# Changing a minibinder against the laminin G-like domain of pikachurin

The target was a laminin G-like domain of pikachurin.

Target sequence: IEIPQFIGRSYLTYDNPDILKRVSGSRSNVFMRFKTTAKDGLLLWRGDSPMRPNSDFISLGLRDGALVFSYNLGSGVASIMVNGSFNDGRWHRVKAVRDGQSGKITVDDYGARTGKSPGMMRQLNINGALYVGGMKEIALHTNRQYMRGLVGCISHFTLSTDYHISLVEDAVDGKNINTC

Starting binder sequence: DKKFEKDKKEFDKLYEKALKGKVTKKDVNEIKKILEKLFKEHPELFAPMEGEKNEAKALVKKGSPKDLLEALDKVDIVIKYYEKRVQAKKELNQ

Backbone model:
């Protein structure tokens, strides 16, 4: 499967240290190419579990058609939204970049928005796996930030600009994955 | 430090209970005790975060369940910052 399809209760899980280190620490750089017709859906999640108000996490997803990049480095959430209706069934490109507390999300190379997490913490420290398209008990583990997984397809997933992930082949686990 | 880990476990237990909103009068007293113990016996946590320490102390003095939850939130941030500093030091020594 080159281009996985997600049906709302689907997910891919990654635990490879080379992948995990690229969604940790002082910098994050996530690129995804996706399409969906649903207003809500999780694209990417990595976070401490169980969730507390100050738990570290990083996430990317759709909420009411908009794209939202969020993270918590231990002292509060940054939530950066690009307004729009990106659930139009067309392919979209999203790039989410974090340098310390500062973050930027760009959609289709035009819709850049920036934000900053509060406090003094500049590092993302997480002990869990990386999830794409959803996860088991998604509402519980995201503290109800997401109620559903992605309904759609992901064709490209790149970390740190040049670390290209084979979405299905590199996954340690997957559920309900179809071919797009 | 084994002493800090024991106190952190007690802090974590009480914080989780407070987040659920079901805090008894006994729990109020235990929350005050663990916070005061952390202030007094673990100064290394608060050294770079004196402002947070002072705010948390003021909240403990006010003493309502809402004030104590806010104090717990502030101390949770202090502990998390301490843990991240410890982790960063370990990585430098590798």
């Amino acid at each position: 499967i080159e281009i996985p399809q997600f049906i709302g209760r689907s997910y891919l899980t990654y635990d490879n240290p080379d992948i995990l280190k690229r969604v940790s620490g002082s910098r994050s750089n996530v690129f995804m190419r996706f399409k969906t017709t649903a207003k809500d859906g999780l694209l990417l999640w990595r976070g401490d579990s169980p969730m507390r108000p100050n738990s570290d996490f990083i996430s990317l997803g759709l909420r009411d058609g908009a794209l939202v990049f969020s993270y918590n480095l231990g002292s509060g959430v940054a939530s950066i939204m690009v307004n729009g209706s990106f659930n139009d069934g067309r392919w979209h490109r999203v790039k989410a970049v974090r340098d310390g507390q500062s973050g930027k999300i760009t959609v289709d190379d035009y819709g850049a928005r920036t934000g900053k997490s509060p406090g003094m913490m500049r590092q993302l420290n997480i002990n869990g796996a990386l999830y794409v398209g959803g996860m088991k008990e998604i509402a519980l583990h995201t503290n109800r930030q997401y109620m559903r997984g992605l309904v759609g397809c992901i064709s490209h997933f790149t970390l740190s600009t040049d670390y290209h992930i084979s979405l299905v082949e590199d996954a340690v686990d997957g559920k309900n994955i179809n071919t797009c | 430090d084994k002493k800090f880990e024991k106190d952190k476990k007690e802090f974590d237990k009480l914080y989780e209970k407070a987040l659920k909103g079901k805090v008894t009068k006994k729990d109020v007293n235990e929350i005050k005790k663990i916070l005061e113990k952390l202030f007094k016996e673990h100064p290394e946590l608060f050294a770079p975060m004196e402002g947070e320490k002072n705010e948390a102390k003021a909240l403990v003095k006010k003493g309502s369940p809402k004030d104590l939850l806010e104090a717990l939130d502030k101390v949770d941030i202090v502990i998390k910052y301490y843990e991240k500093r410890v982790q960063a030091k370990k990585e430098l020594n590798q």

Every structure and every effect on binding described here came from computation, and none was measured in an experiment.

## Candidate 1: D73N and D76E

Making D73N and D76E in binder helix 4 left predicted affinity about the same. N73, like D73, only grazed target P53 and N54. The longer E76 kept the aspartate's salt bridge to target R52 and hydrogen bond to target N54, suggesting that either acid could serve. Binder I77 gained contact with target M121, while binder K80 lost its salt bridge to target D48. The starting design remained the baseline, the best design so far.

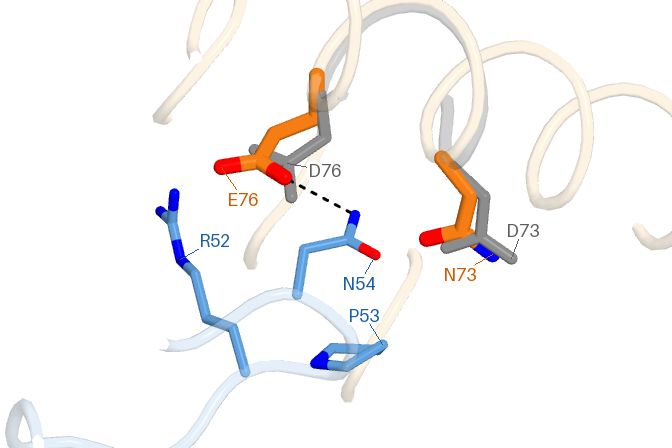
D73N and D76E with target R52, P53 and N54; old side chains are gray, new ones orange and target residues blue. Each close-up shows one of several predicted models, with close polar atoms joined by dashes; the text counts only contacts that most of the models share.

## Candidate 2: F4L and I77Q

With F4L and I77Q, the binder ranked about level with the baseline. Position 4, in helix 1, made no lasting target contact with either side chain. In helix 4, Q77 lay against target N54 and S75 as isoleucine had, and its amide added a hydrogen bond to N54. The extra bond brought no evident benefit, and neither change was kept.

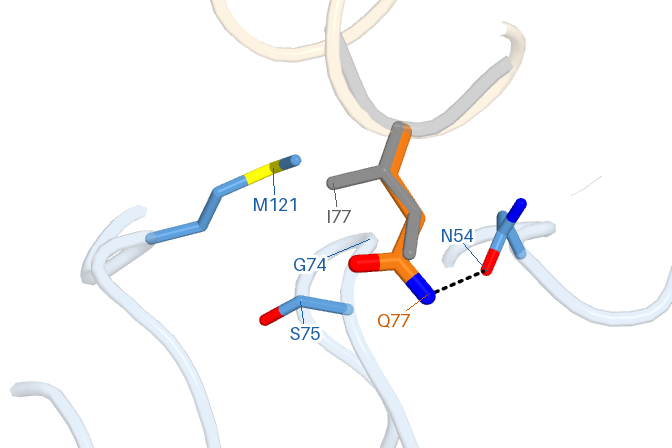
I77Q with target N54, G74, S75 and M121.

## Candidate 3: E10K, A47K and D76E

The combination of E10K, A47K and D76E ranked far worse, and the binder could no longer be placed reliably. Binder E10 in helix 1 and A47 in helix 3 had lacked stable target contacts, so the contacts offered no explanation. Since E76 had been tolerated in candidate 1, suspicion fell on the new lysines or on the combination.

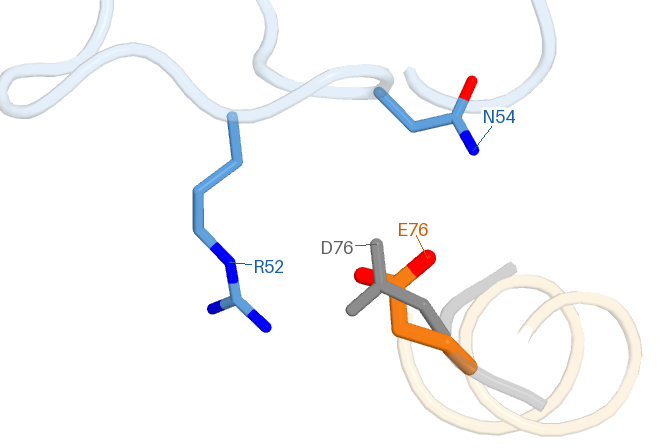
D76E beside target R52 and N54.

## Candidate 4: Y15W, M49N and K84Q

Predicted affinity was much lower after Y15W, M49N and K84Q, and no trustworthy pose emerged. In the baseline, binder Y15 rested against target R52, and binder M49 brushed target M120. Binder K84, in helix 4, formed a salt bridge with target D56, hydrogen-bonded to the backbone of target L73 and Q123, and touched M121 and N125. A neutral glutamine cannot form that salt bridge, which may have contributed.

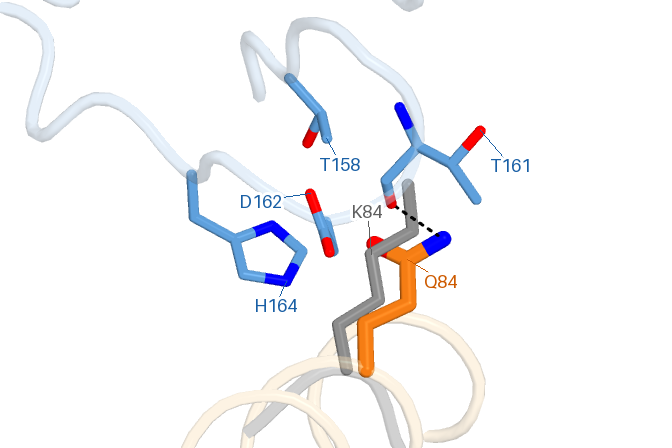
K84Q with target T158, T161, D162 and H164, the old binder overlaid on the new pose.

## Candidate 5: D76E and A88E

Pairing D76E with A88E in helix 4 made little difference to the ranking. E76 held its salt bridge to target R52 but lost the hydrogen bond to N54, and E88 just reached target R122 and Q123. Other shifts may have offset one another: binder K84 gained a hydrogen bond to target N125, for example, while binder K80 lost contact with target D48 and N54. The baseline stayed as it was.

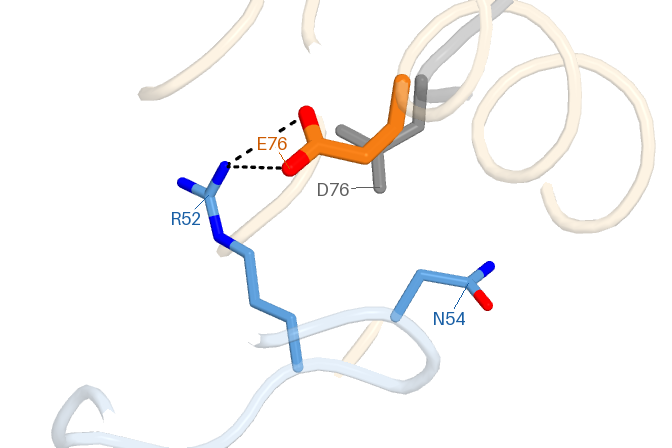
D76E with target R52 and N54.

## Candidate 6: D12W, K80H and Y81F

The modelled interface deteriorated sharply with D12W, K80H and Y81F, leaving the binder's position uncertain. Binder D12 had paired with target R52, binder K80 with target D48 and D56, and binder Y81 had leaned on target M120 and M121. Tryptophan is uncharged and histidine mostly so, making lost salt bridges a plausible cause. The effect of removing the tyrosine hydroxyl could not be separated out.

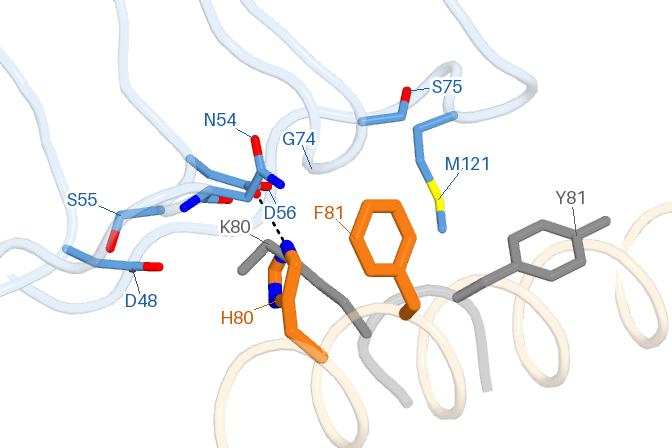
K80H and Y81F with target D48, N54, D56 and M121 among the residues drawn.

## Candidate 7: K80R, Y81V and K84R

Together, K80R, Y81V and K84R were expected to reduce affinity greatly. No dependable pose was found, even though both positive charges survived. Arginine's broad guanidinium group may have fitted poorly where the lysines met target D56, or valine may have been too short to replace the ring against target M120 and M121.

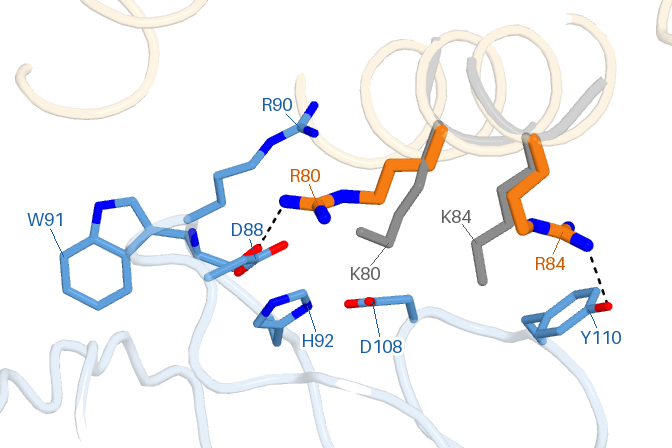
K80R and K84R with target D88, R90, W91 and D108, the old binder overlaid on the new pose.

## Candidate 8: D12F and Y15F

A binder carrying D12F and Y15F in helix 1 ranked worse, and it docked differently. D12 and Y15 had both engaged target R52; now F12 lay against target R90, and F15 only skimmed target R33 and W91. Removing the acid and the hydroxyl may have weakened the preference for the original site.

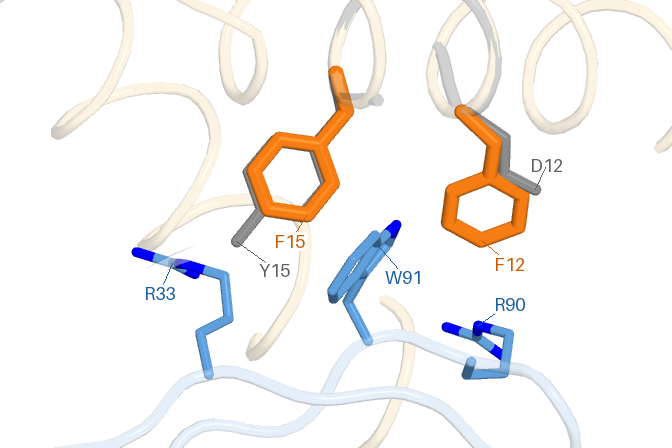
D12F and Y15F with target R33, R90 and W91, the old binder overlaid on the new pose.

## Candidate 9: Y15K and E16Q

Y15K and E16Q gave a much lower predicted affinity and no reliable placement. Binder Y15 and E16 had both packed against target R52, with E16 also forming a salt bridge. Neutralizing that acid while adding a lysine probably made helix 1 a poorer partner for the positively charged arginine.

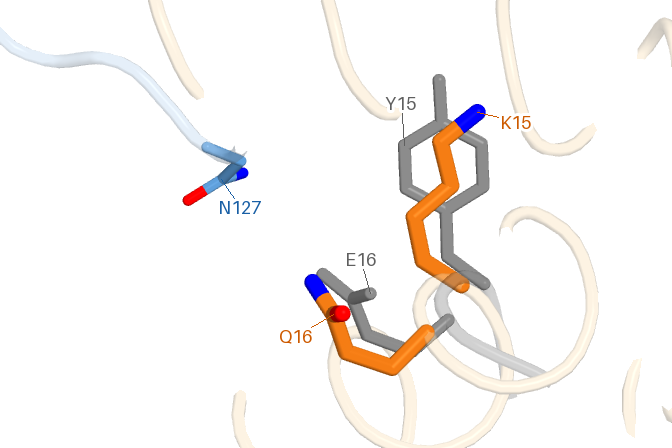
Y15K and E16Q with target N127, the old binder overlaid on the new pose.

## Candidate 10: P48L, D76Y and I77N

After P48L, D76Y and I77N, the design ranked far worse and its pose was uncertain. Binder P48, in helix 3, had made only glancing contact with target M120. Tyrosine at 76 could not reproduce the salt bridge to target R52, and asparagine at 77 offered less nonpolar surface to target N54 and S75. Either loss, or a backbone shift on replacing proline, could have mattered.

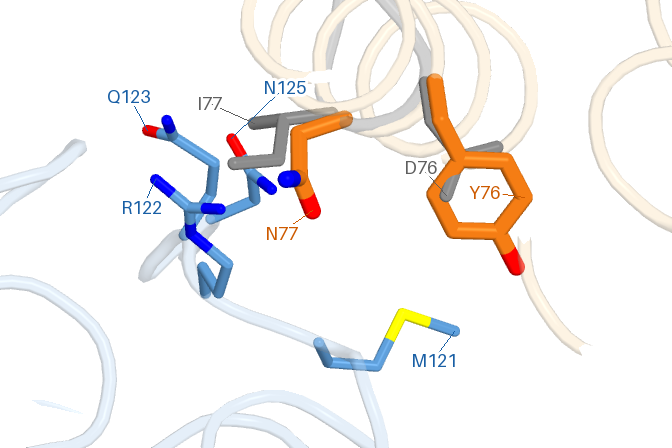
D76Y and I77N with target M121, R122, Q123 and N125, the old binder overlaid on the new pose.

## Candidate 11: D12Y, L19Y and K84Y

Introducing D12Y, L19Y and K84Y was expected to reduce affinity severely, and the complex could not be modelled with confidence. Bulky, neutral rings replaced the binder's charged partners for target R52 and D56, as well as the leucine resting on target P53. Both lost charge pairing and crowding were plausible explanations.

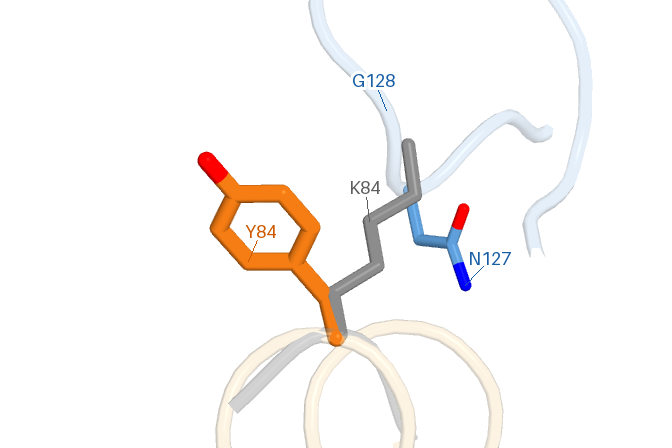
K84Y with target N127 and G128, the old binder overlaid on the new pose.

## Candidate 12: E52Y, K53H and D76E

The binder with E52Y, K53H and D76E ranked far below the baseline, without a convincing pose. Binder E52 and K53, in helix 3, had made no persistent target contact, and E76 had preserved the salt bridge to target R52 in candidates 1 and 5. The contacts did not account for this result.

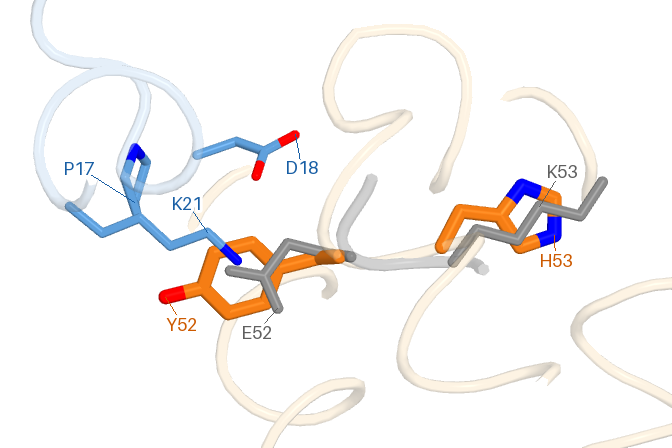
E52Y and K53H with target P17, D18 and K21, the old binder overlaid on the new pose.

## Candidate 13: E16D and K84H

With E16D and K84H, the modelled interface deteriorated greatly and the binder's placement became unreliable. Aspartate shortened an acid facing target R52 but kept its charge. Histidine lacked both the reach and the dependable charge that lysine had brought to target D56, making K84H the likelier cause, although it was not tested alone.

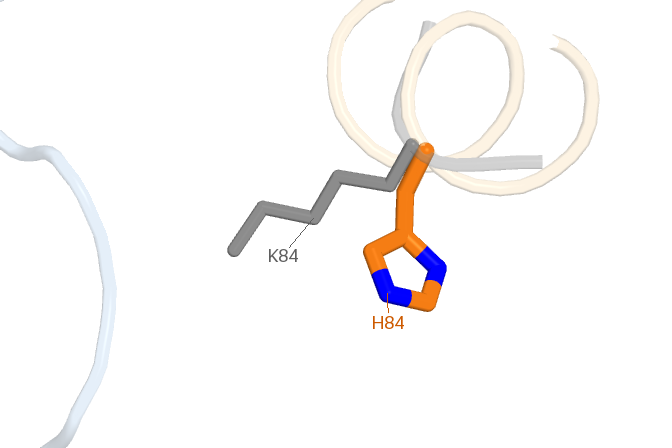
K84H with the old binder overlaid on the new pose and no target residue near enough to draw.

## Candidate 14: E52Y, D76E and R85Q

The set of E52Y, D76E and R85Q ranked better. Binder positions 52 and 85 had no lasting target contact before or after. E76 retained the salt bridge to target R52 without the hydrogen bond to N54, while binder K80 and K84 lost packing against target N54 and M121, respectively. These contacts did not explain the gain. Candidate 12 had shared E52Y and D76E, so the accompanying change evidently mattered. All three changes entered the baseline.

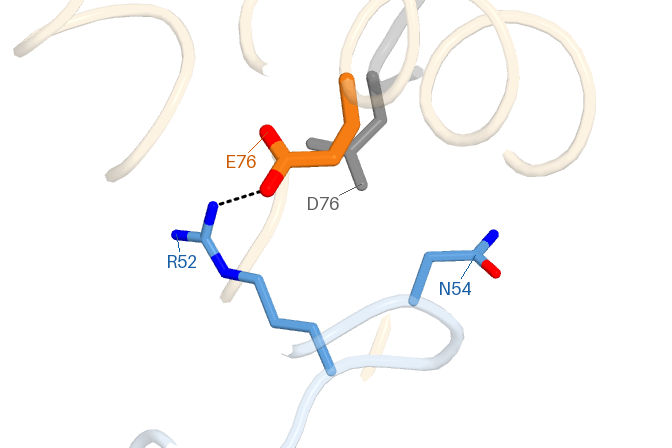
D76E alongside target R52 and N54.

## Candidate 15: E16D, D73N and L92A

Predicted affinity was higher with E16D, D73N and L92A. The shorter D16 still paired with target R52, and position 92 stayed out of steady contact. Whereas D73 had only grazed target P53, N73 hydrogen-bonded to target N54, including through a backbone contact. Binder E76 and K80 also regained their contacts with N54. A closer fit around that residue was a plausible explanation, though D73N had brought no such bonds in candidate 1. All three changes were carried forward.

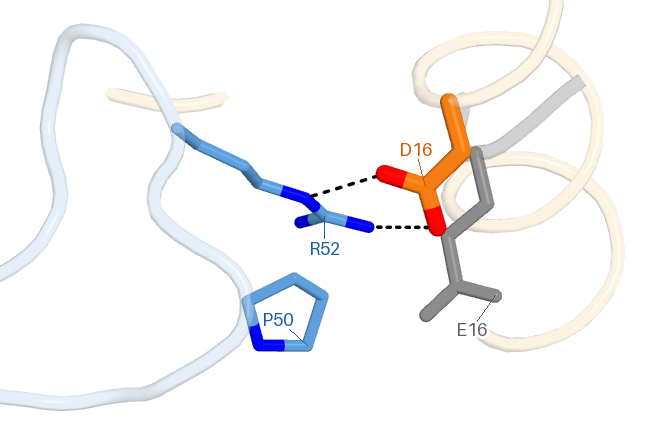
E16D with target P50 and R52.

## Candidate 16: D16E, N73D and A92K

The design with D16E, N73D and A92K probably ranked worse. E16 kept the salt bridge to target R52, and K92 found no stable partner. D73 gave up the hydrogen bonding to target N54, as did binder E76, and binder I77 came away from target N54 and S75. This tentatively supported a role for binder N73, and the baseline was retained.

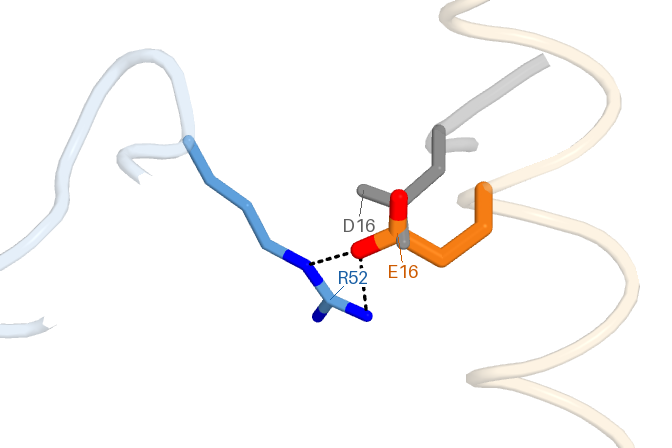
D16E beside target R52.

## Candidate 17: L45E and E50K

L45E and E50K, both in binder helix 3, were expected to enhance affinity greatly. Neither position contacted the target consistently before or after. Binder K80 gained a hydrogen bond to the backbone of target N54, while binder L19 lost contact with target P53 and binder Y81 with target M120. Those shifts did not readily explain so large a gain; an indirect effect on the binder's shape or charge distribution was possible. Both changes joined the baseline.

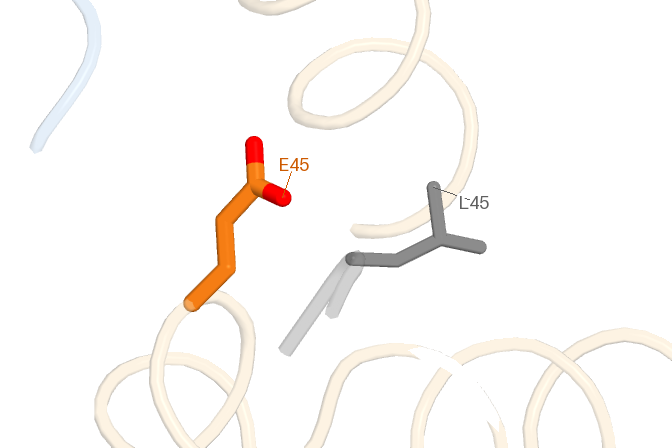
L45E with the old binder overlaid on the new pose and no target residue near enough to draw.

## Candidate 18: D12E, K84L and Q87H

D12E, K84L and Q87H lowered predicted affinity sharply, and the binder adopted another pose. Its acid at 12 paired with target R144 instead of R52. L84 lay against target V77 and Q145, and position 87 traded a faint contact with target N125 for faint ones with N54 and G76. Leucine could supply neither the salt bridge to target D56 nor lysine's hydrogen bonds, which may have released the original pose. None of the changes was kept.

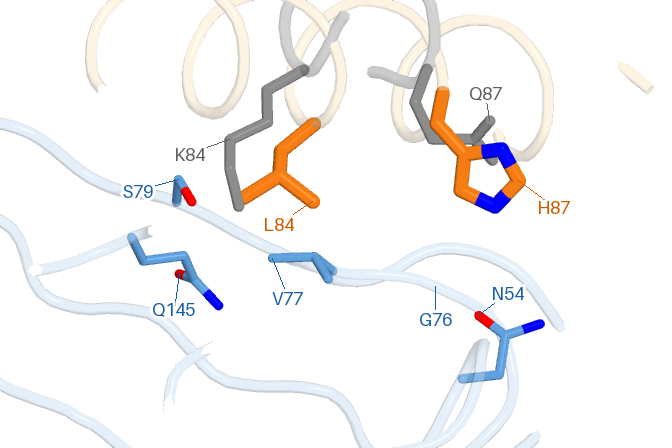
K84L and Q87H with target N54, G76, V77 and Q145, the old binder overlaid on the new pose.

## Candidate 19: N73D, E76D and Y81N

The modelled interface deteriorated greatly with N73D, E76D and Y81N. D73 kept a backbone hydrogen bond with target N54 but lost packing against P53, while D76 preserved the bonds to target R52 and N54. The small, polar N81 scarcely reached target M121, where the tyrosine had rested, and binder K80 lost its hydrogen bond to the target N54 backbone. These losses apparently outweighed new packing by binder L19, Y52 and I77, and the baseline stood.

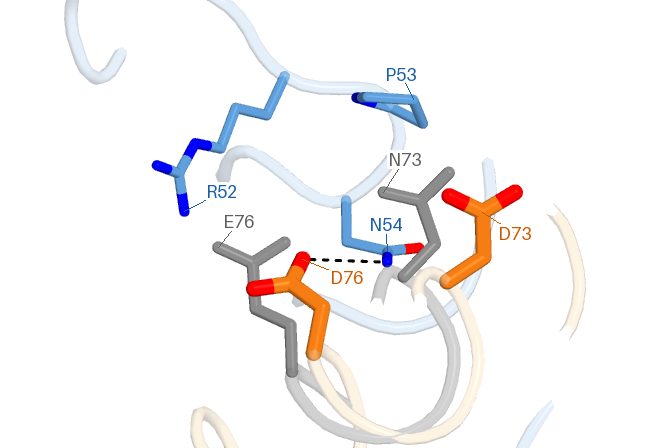
N73D and E76D with target R52, P53 and N54.

## The final design

Candidate 17 was the best overall. It carried E16D, L45E, E50K, E52Y, D73N, D76E, R85Q and L92A, ranked far better than the starting design, and had a confidently predicted interface.

Final binder sequence: DKKFEKDKKEFDKLYDKALKGKVTKKDVNEIKKILEKLFKEHPEEFAPMKGYKNEAKALVKKGSPKDLLEALNKVEIVIKYYEKQVQAKKEANQ

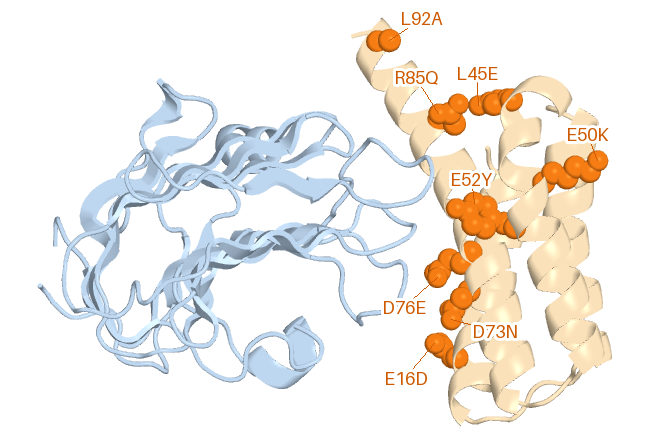
The whole final complex, with the target pale blue, the binder pale orange and side chains that differ from the start as orange spheres.

## What the predictions favored

The predictions favored a binder that matched the charges on the target's loops. Target R52 was met by acids at binder positions 12 and 76 and by the ring of binder Y15; either aspartate or glutamate could form the salt bridge from 76. Target D56 was met by binder K80 and K84, whose long, positive side chains also suited hydrogen bonding to the target backbone.

Around target P53, N54 and S75, the favored binder offered an amide at 73 and isoleucine at 77, where glutamine was also tolerated. Binder M49 and Y81 supplied nonpolar surface for target M120 and M121. Positions without steady contacts mattered too, most clearly the binder pair E45 and K50.

The predictions argued against replacing binder D12, Y15, K80, Y81 or K84. Every candidate that did so ranked worse, even with similar side chains, although each carried other changes that prevented assigning individual blame. The safest pattern in these models kept acids and a tyrosine around target R52, lysines at target D56, hydrogen-bond partners for target N54 and a large ring against target M121.